# Side-chain substitutions in a minibinder against FliJ

The target was the bacterial flagellar protein FliJ.

Target sequence: MSKPFEFQLEKVLEYREQLEEQAKGALALAKAARETQAARVTALEEQLRKHLLTENTSHSSANDMWLWRQYKDALTQDLSVERVNLNTLELKLQRCRTEAVERSKEKKLLEKLKATQAKKHHDEENARQEKENDEMATLRYKSQNF

Starting binder sequence: DEIDEALEFLGGAGLSPGMDVLGILVALEDGDMSDAAAVSVARYALKRLENADDDDDDDDGRFYLTASERRALISYLKDYIKDVEDDMRRKARR

Computed backbone of the complex, before any changes:
Amino acid sequence: MSKPFEFQLEKVLEYREQLEEQAKGALALAKAARETQAARVTALEEQLRKHLLTENTSHSSANDMWLWRQYKDALTQDLSVERVNLNTLELKLQRCRTEAVERSKEKKLLEKLKATQAKKHHDEENARQEKENDEMATLRYKSQNF
Amino acid sequence: DEIDEALEFLGGAGLSPGMDVLGILVALEDGDMSDAAAVSVARYALKRLENADDDDDDDDGRFYLTASERRALISYLKDYIKDVEDDMRRKARR
């Protein structure tokens, strides 16, 4: 009767599978957050571009030029803040990618270890069965010649 | 040196601290070394696991071995060493 294969590190593999899934989930969230912030930066860039195009077309007084400049400065400041936020999210995304790769490698090493041991177990059971078959064939041959 | 070659194979893996032992375990199971070299590499990995505990960091720290994982890997290595040494004794009697 052949023994079923049991992997001594199965609970370690199960835990590292969970860590890989968590790292993949964190990566997906970091990608979405970065894309949302990138869209916000792009929207502010477009607002600033459009505002700059109005510099020569609607300024009829010193007060109008001052108001135009105040809004330009406010958009520039907002854009600076949102670009810093985007850079922070880019760094987090890079860390999340590294984490997902490392957790996947750890899981794959455990999977490879399990597969190698499963193959050894299978080969050992086959060798035992072949030895039994050869012994039965030898006993039958000797019995037939007597 | 067979130990240095096994460690070089694993050193490029980019694994978190403590998880590089997994690469050593895979190399041991691939069976490309003599029994004596395999025991030496396994004892090196075992010593690393038994001595590596001063990074009890309060990190979000799922990149390090848990105590349960460390115990399981130590048990695996002790069983591996025993099995290889038993095989070596059987071969010496033939």

All structures and effects described here were predicted by computation at the binding interface, and none was measured.

## 1. V26F, S75H and Y76T

The starting binder served as the template. Its V26, in helix 2, lay against target L109 and K112. In helix 4, S75 grazed target Q8, while Y76 rested on Q8 and L9 and hydrogen-bonded to Q117.

Predicted affinity fell sharply, and the mutant could not be placed reliably on FliJ. Threonine lacks the reach of tyrosine, and phenylalanine may have crowded the valine site, but the effects could not be separated.

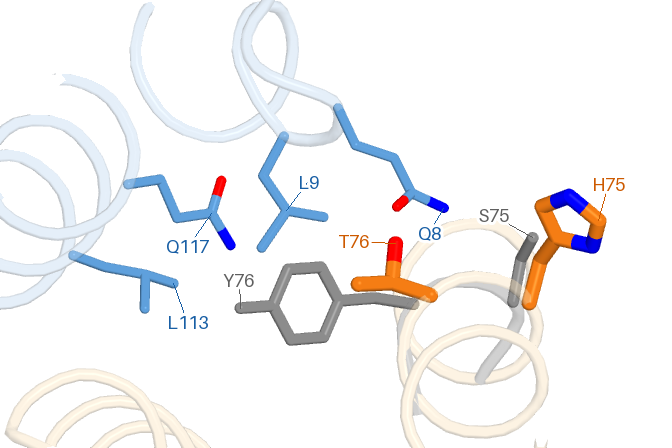
Y76T and S75H overlaid on the template's pose near target Q8, L9 and Q117, with old side chains gray, new ones orange and target residues blue. In every panel, a dashed line is a polar contact in that particular model; the text follows the consensus of the predictions, so the two can differ.

## 2. L15I, R62S and Y76H

Binder L15, in helix 1, contacted target K105 and L109. The loop residue R62 brushed target R16, L19, Q22 and R103, and Y76 spanned Q8, L9 and Q117.

The modelled interaction became much weaker, with no dependable binding geometry. Histidine is aromatic but shorter and more polar than tyrosine, so it may have been unable to cover L9 while reaching Q117. The template was kept.

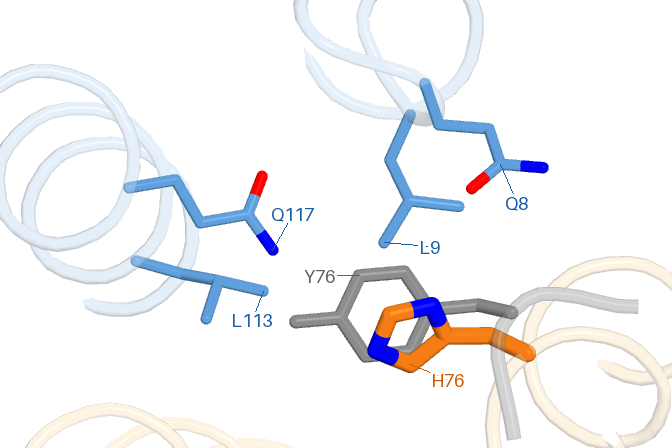
Y76H beside target Q8, L9, L113 and Q117.

## 3. A13S and L15K

Both substitutions lay in binder helix 1, where the backbone of A13 hydrogen-bonded to target K105 and L15 leaned on K105 and L109.

Predicted affinity was essentially unchanged, and the template stayed. The binder shifted, neither new residue held a lasting contact, and binder S16 lost its hydrogen bond to target E106. These contacts therefore appeared dispensable.

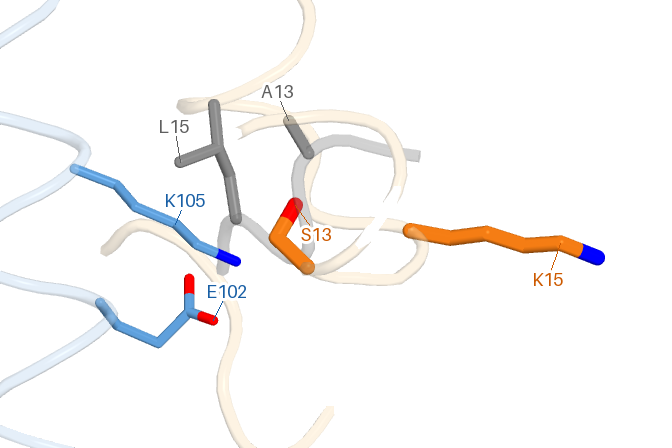
L15K and A13S near target E102 and K105, with the template overlaid on the new pose.

## 4. A72V and Y76A

Binder A72 only skimmed target L9 and V12. One turn along helix 4, Y76 engaged Q8, L9 and Q117.

The pair was computed to be strongly unfavorable and gave no trustworthy complex. Alanine removed both the ring and the hydroxyl of tyrosine, a plausible cause, although a contribution from valine could not be excluded.

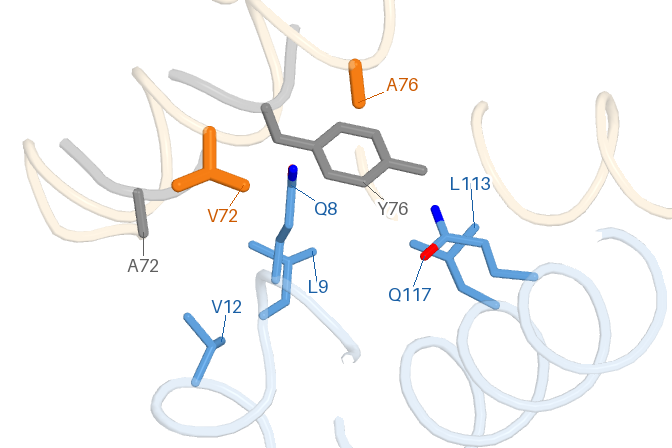
Y76A and A72V with target Q8, L9, V12 and Q117.

## 5. L22H, L65F and E69K

Binder L22, in helix 2, nestled against target E106, L109 and L110. The loop residue L65 lightly touched target R16, and E69, in helix 4, formed a salt bridge with that arginine while contacting V12 and Y15.

A large drop in predicted affinity followed, and the binder's position became uncertain. Lysine would put a positive charge beside R16, and histidine would bring a polar ring against the target's leucines. Either could have masked any effect of L65F.

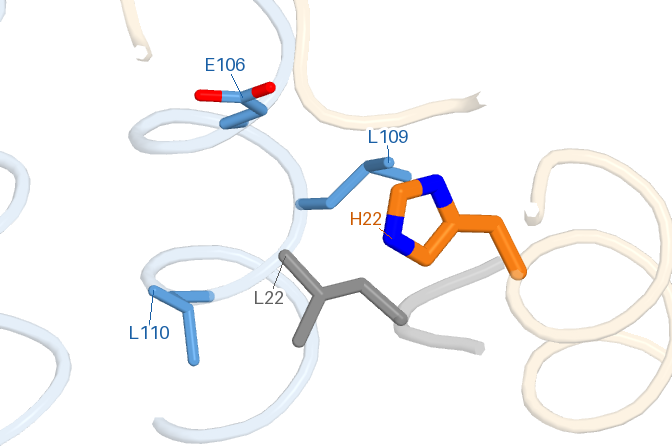
L22H overlaid on the template's pose at target E106, L109 and L110.

## 6. S16K and R62Y

These substitutions altered binder loops. S16 hydrogen-bonded to target E106, whereas R62 made only glancing contact with R16, L19, Q22 and R103.

The modelled interaction weakened greatly. Neither new side chain engaged FliJ consistently, and binder E29 lost its backbone hydrogen bond to target K120. Since mutant 3 had tolerated losing the serine's bond, the local contacts did not readily explain the decline.

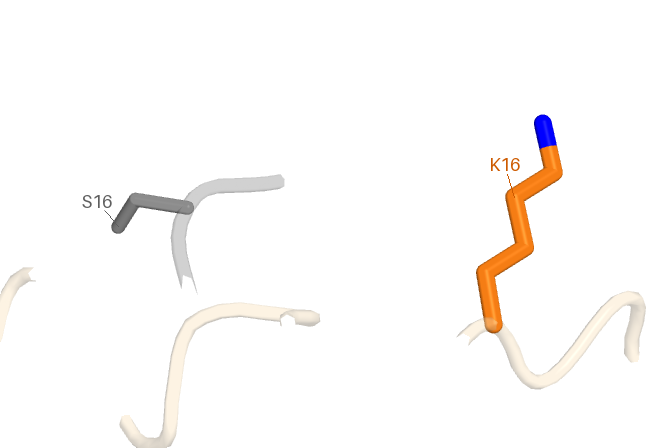
S16K, with the template overlaid on the new pose and no target residue near enough to draw.

## 7. A13Y, V26I and A72V

In the template, A13 made a backbone hydrogen bond to target K105, V26 met L109 and K112, and A72 sat at the edge of L9 and V12.

Predicted affinity dropped steeply, and no convincing arrangement emerged. All three substitutions added bulk, so crowding was possible. Valine also suits a helix less well than alanine, but no single cause could be assigned.

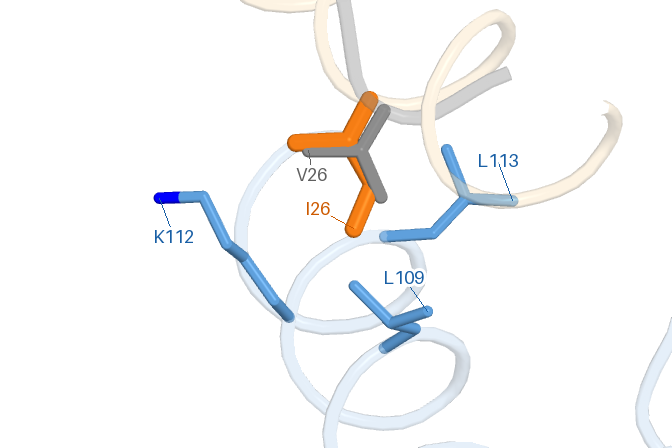
V26I next to target L109, K112 and L113.

## 8. L65F and A72L

Both original binder residues made marginal contacts, L65 with target R16 and A72 with target L9 and V12.

The modelled interaction grew stronger, and this mutant became the template. F65 now lay against R16 and L72 against V12, although binder S16 lost its bond to target E106. An aromatic ring can pack along arginine, and leucine offers more reach than alanine or valine while favoring a helix. Fuller packing probably explained the gain, though neither substitution was tested alone.

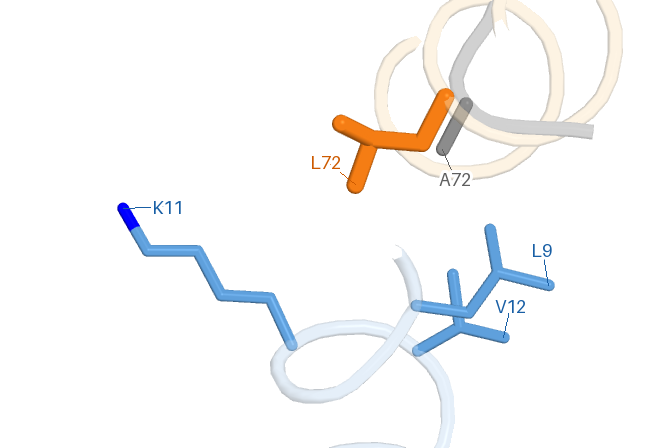
A72L facing target L9, K11 and V12.

## 9. L25Y and E29D

In helix 2 of the new template, L25 contacted target L113. E29 lay along L113, T116 and Q117, hydrogen-bonded to Q117, and held K120 through both a salt bridge and a backbone hydrogen bond.

These changes were computed to be highly unfavorable, leaving the docking unresolved. Aspartate kept the charge but may have been too short for the glutamate's partners, and tyrosine may have been too large beside L113.

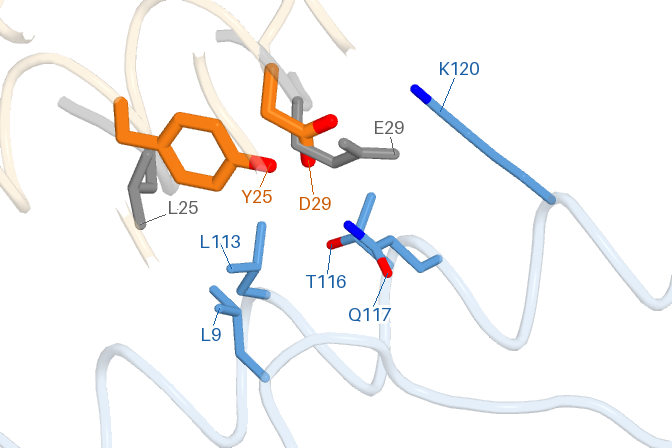
E29D and L25Y overlaid on the template's pose near target L113, T116, Q117 and K120.

## 10. L22I, R62Q and Y64F

Binder L22 contacted target E106, L109 and L110, and R62 now grazed E99 and R103. The loop residue Y64 lay against target E106 and hydrogen-bonded to it, while its backbone bonded to R16.

Predicted affinity fell a long way, and the mutant found no well-defined placement. Phenylalanine lacks the hydroxyl that could bond to E106, and isoleucine branches closer to the backbone than leucine. Even such conservative changes may have spoiled a close fit.

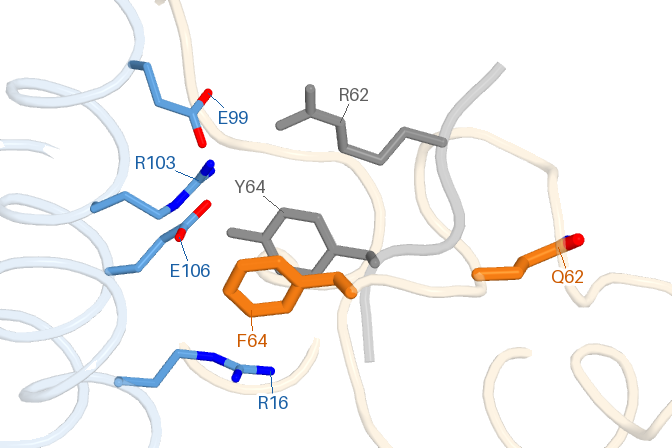
Y64F and R62Q among target R16, E99, R103 and E106.

## 11. A13S, M19V and D32K

In this template, neither A13 nor the loop residue D32 had a persistent target partner. M19, in helix 2, rested on target K105 and L109.

The modelled interaction stayed about as strong, and the substitutions were not adopted. V19 only brushed target E102, K105, E106 and L109, while S13 and K32 remained unengaged. The long methionine side chain was apparently not essential.

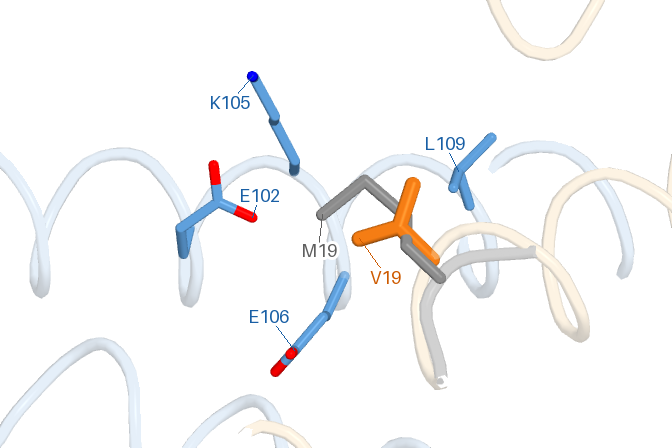
M19V near target E102, K105, E106 and L109.

## 12. L22G, F65H and D79Q

Binder L22 covered target E106, L109 and L110, F65 lay on R16, and D79, in helix 4, just reached Q8.

The combination proved severely unfavorable in the calculation, which yielded no credible complex. Glycine would strip away the leucine's hydrophobic contact and could loosen helix 2. Histidine may also have been a poorer partner for R16.

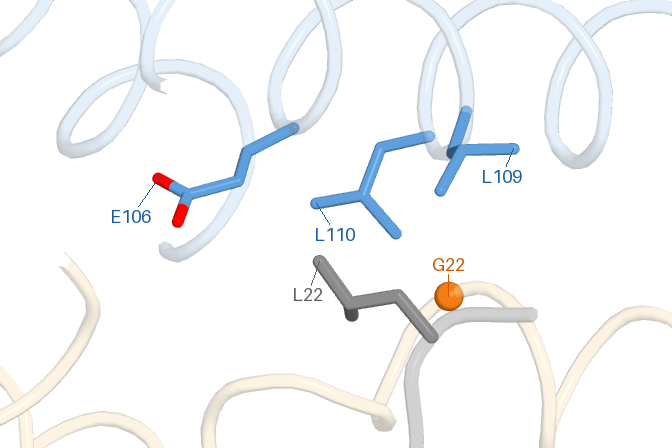
L22G opposite target E106, L109 and L110.

## 13. G23T, E29A and D30E

Along binder helix 2, G23 skimmed target L109 and D30 skimmed K112 and T116. E29 packed along L113, T116 and Q117, with polar bonds to Q117 and K120.

Predicted affinity fell, though less drastically than in mutant 12. A29 kept only faint contact with L113 and T116, T23 still grazed L109, and E30 gained a salt bridge to K112. The new ion pair apparently could not replace the combined packing and bonding of E29, and the template was retained.

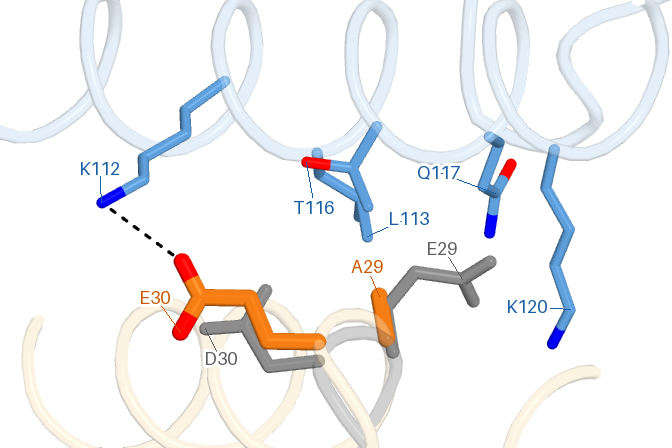
E29A and D30E with target K112, L113, T116, Q117 and K120.

## 14. E29R and E69R

Each binder glutamate formed a salt bridge, E29 with target K120 and E69 with target R16, and each also packed against neighboring target residues.

The modelled interaction was far weaker, and the binding mode became unclear. Both substitutions reversed a charge beside a basic target residue, probably turning attraction into repulsion.

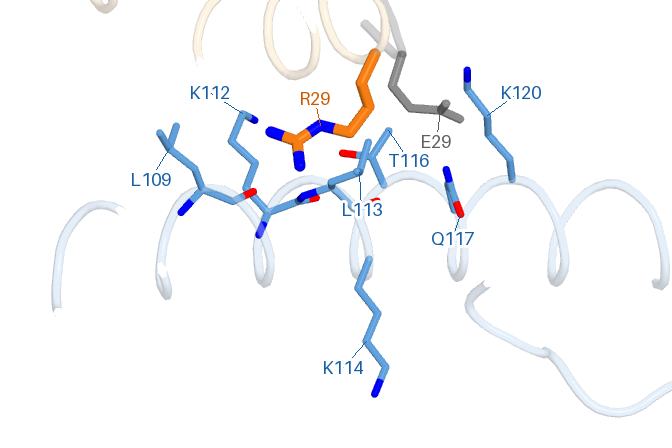
E29R overlaid on the template's pose near target L113, T116, Q117 and K120.

## 15. L22R and Y76F

Binder L22 sat against target E106, L109 and L110. Y76 contacted Q8 and L9 and hydrogen-bonded to Q117.

Predicted affinity plunged, with no reliable structure for the complex. Although arginine might pair with E106, it would also bring charge against the target's leucines. Phenylalanine kept the ring but lacked a hydroxyl for Q117, so either substitution could have been responsible.

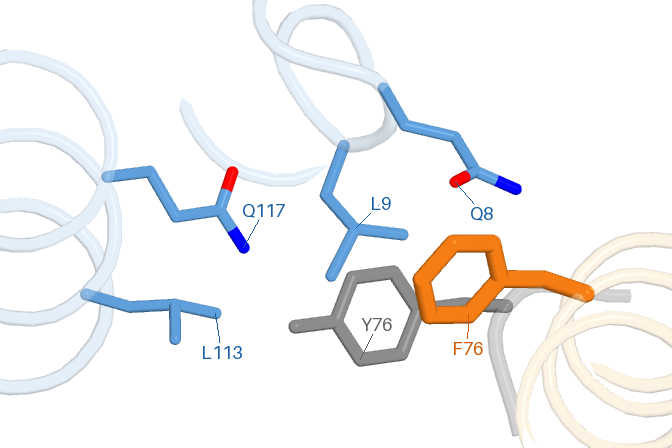
Y76F overlaid on the template's pose beside target Q8, L9 and Q117.

## 16. G18A, M19V and D58E

Binder G18, in helix 2, and D58, in a loop, had no stable contact with FliJ. M19 lay against target K105 and L109.

Predicted affinity rose, and the mutant became the template. A18 now packed against target E106 and V19 against K105, while E58 remained unengaged. Alanine adds a methyl group and stabilizes helices relative to glycine. Because M19V had appeared in the neutral mutant 11, G18A was a plausible contributor, but it was not isolated.

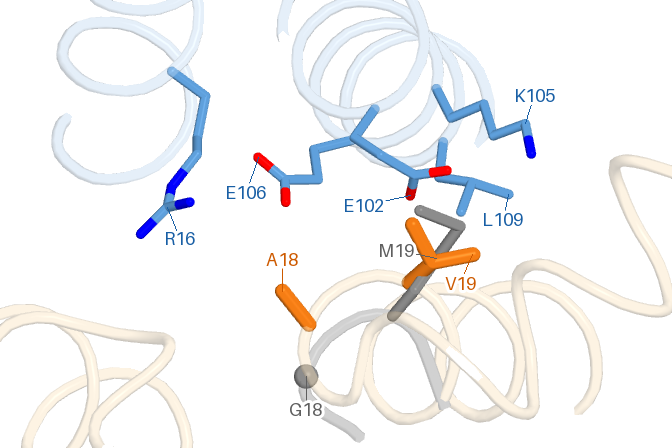
M19V and G18A near target R16, E102, K105, E106 and L109.

## 17. A18V, L25V and L73E

Binder A18 contacted target E106, L25 contacted L113, and L73, in helix 4, contacted L9.

The modelled interaction became dramatically weaker, and the binder had no clear position on FliJ. Glutamate would place a charge against hydrophobic L9, while the valines may have crowded E106 and fallen short of L113. The template was left unchanged.

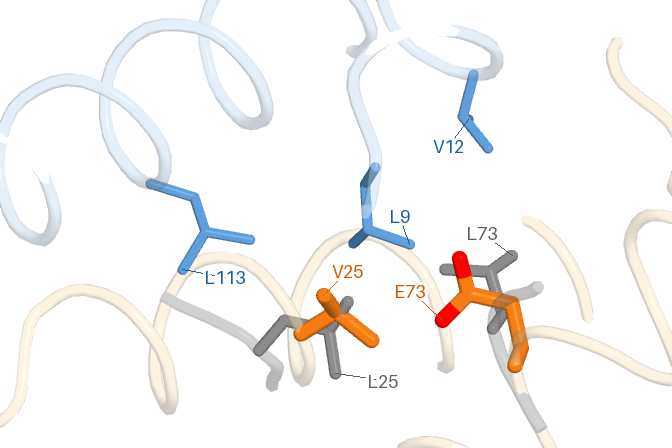
L25V and L73E overlaid on the template's pose near target L9, V12 and L113.

## What FliJ favored in a binder

Mutant 16 was the best design, carrying G18A, M19V, D58E, L65F and A72L. Its interface was modelled with confidence, and its predicted affinity exceeded that of the starting binder.

Final binder sequence: DEIDEALEFLGGAGLSPAVDVLGILVALEDGDMSDAAAVSVARYALKRLENADDDDDEDDGRFYFTASERRLLISYLKDYIKDVEDDMRRKARR

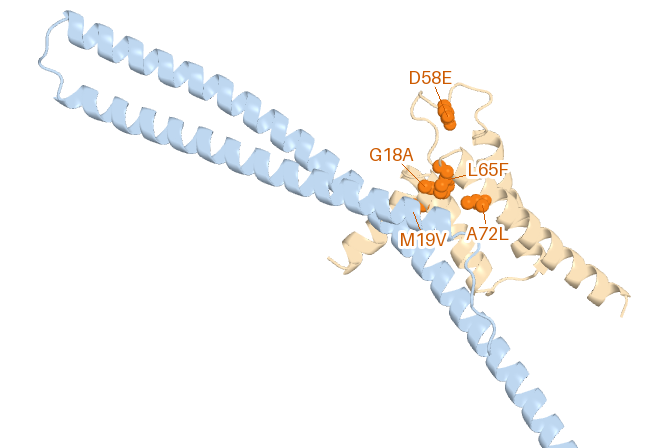
The final complex, with FliJ pale blue, the binder pale orange and side chains that differ from the start as orange spheres.

Every mutant combined substitutions, so preferences at individual positions remained inferences. Along binder helix 2, the predictions favored aliphatic L22, L25 and V26 against target L109, L110 and L113, with a small alanine at 18 beside E106. Position 29 was best served by glutamate, long enough to pack on the target helix and reach Q117 and K120.

Against the target's N-terminal segment, the predictions favored binder F65 on R16, an acidic E69 paired with that arginine, and leucines at 72 and 73 covering V12 and L9. Binder Y64 and T66 added contacts with target R16 and Y15. Tyrosine was preferred at binder position 76, where it could both pack on target Q8 and L9 and bond to Q117.

The predictions argued against positive charge at binder positions 29 and 69, charged or polar groups at 22 and 73, and even modest reshaping of L22, L25, V26 or Y76. The designs computed to bind better kept those side chains and added nonpolar contact where the binder had previously made little or none.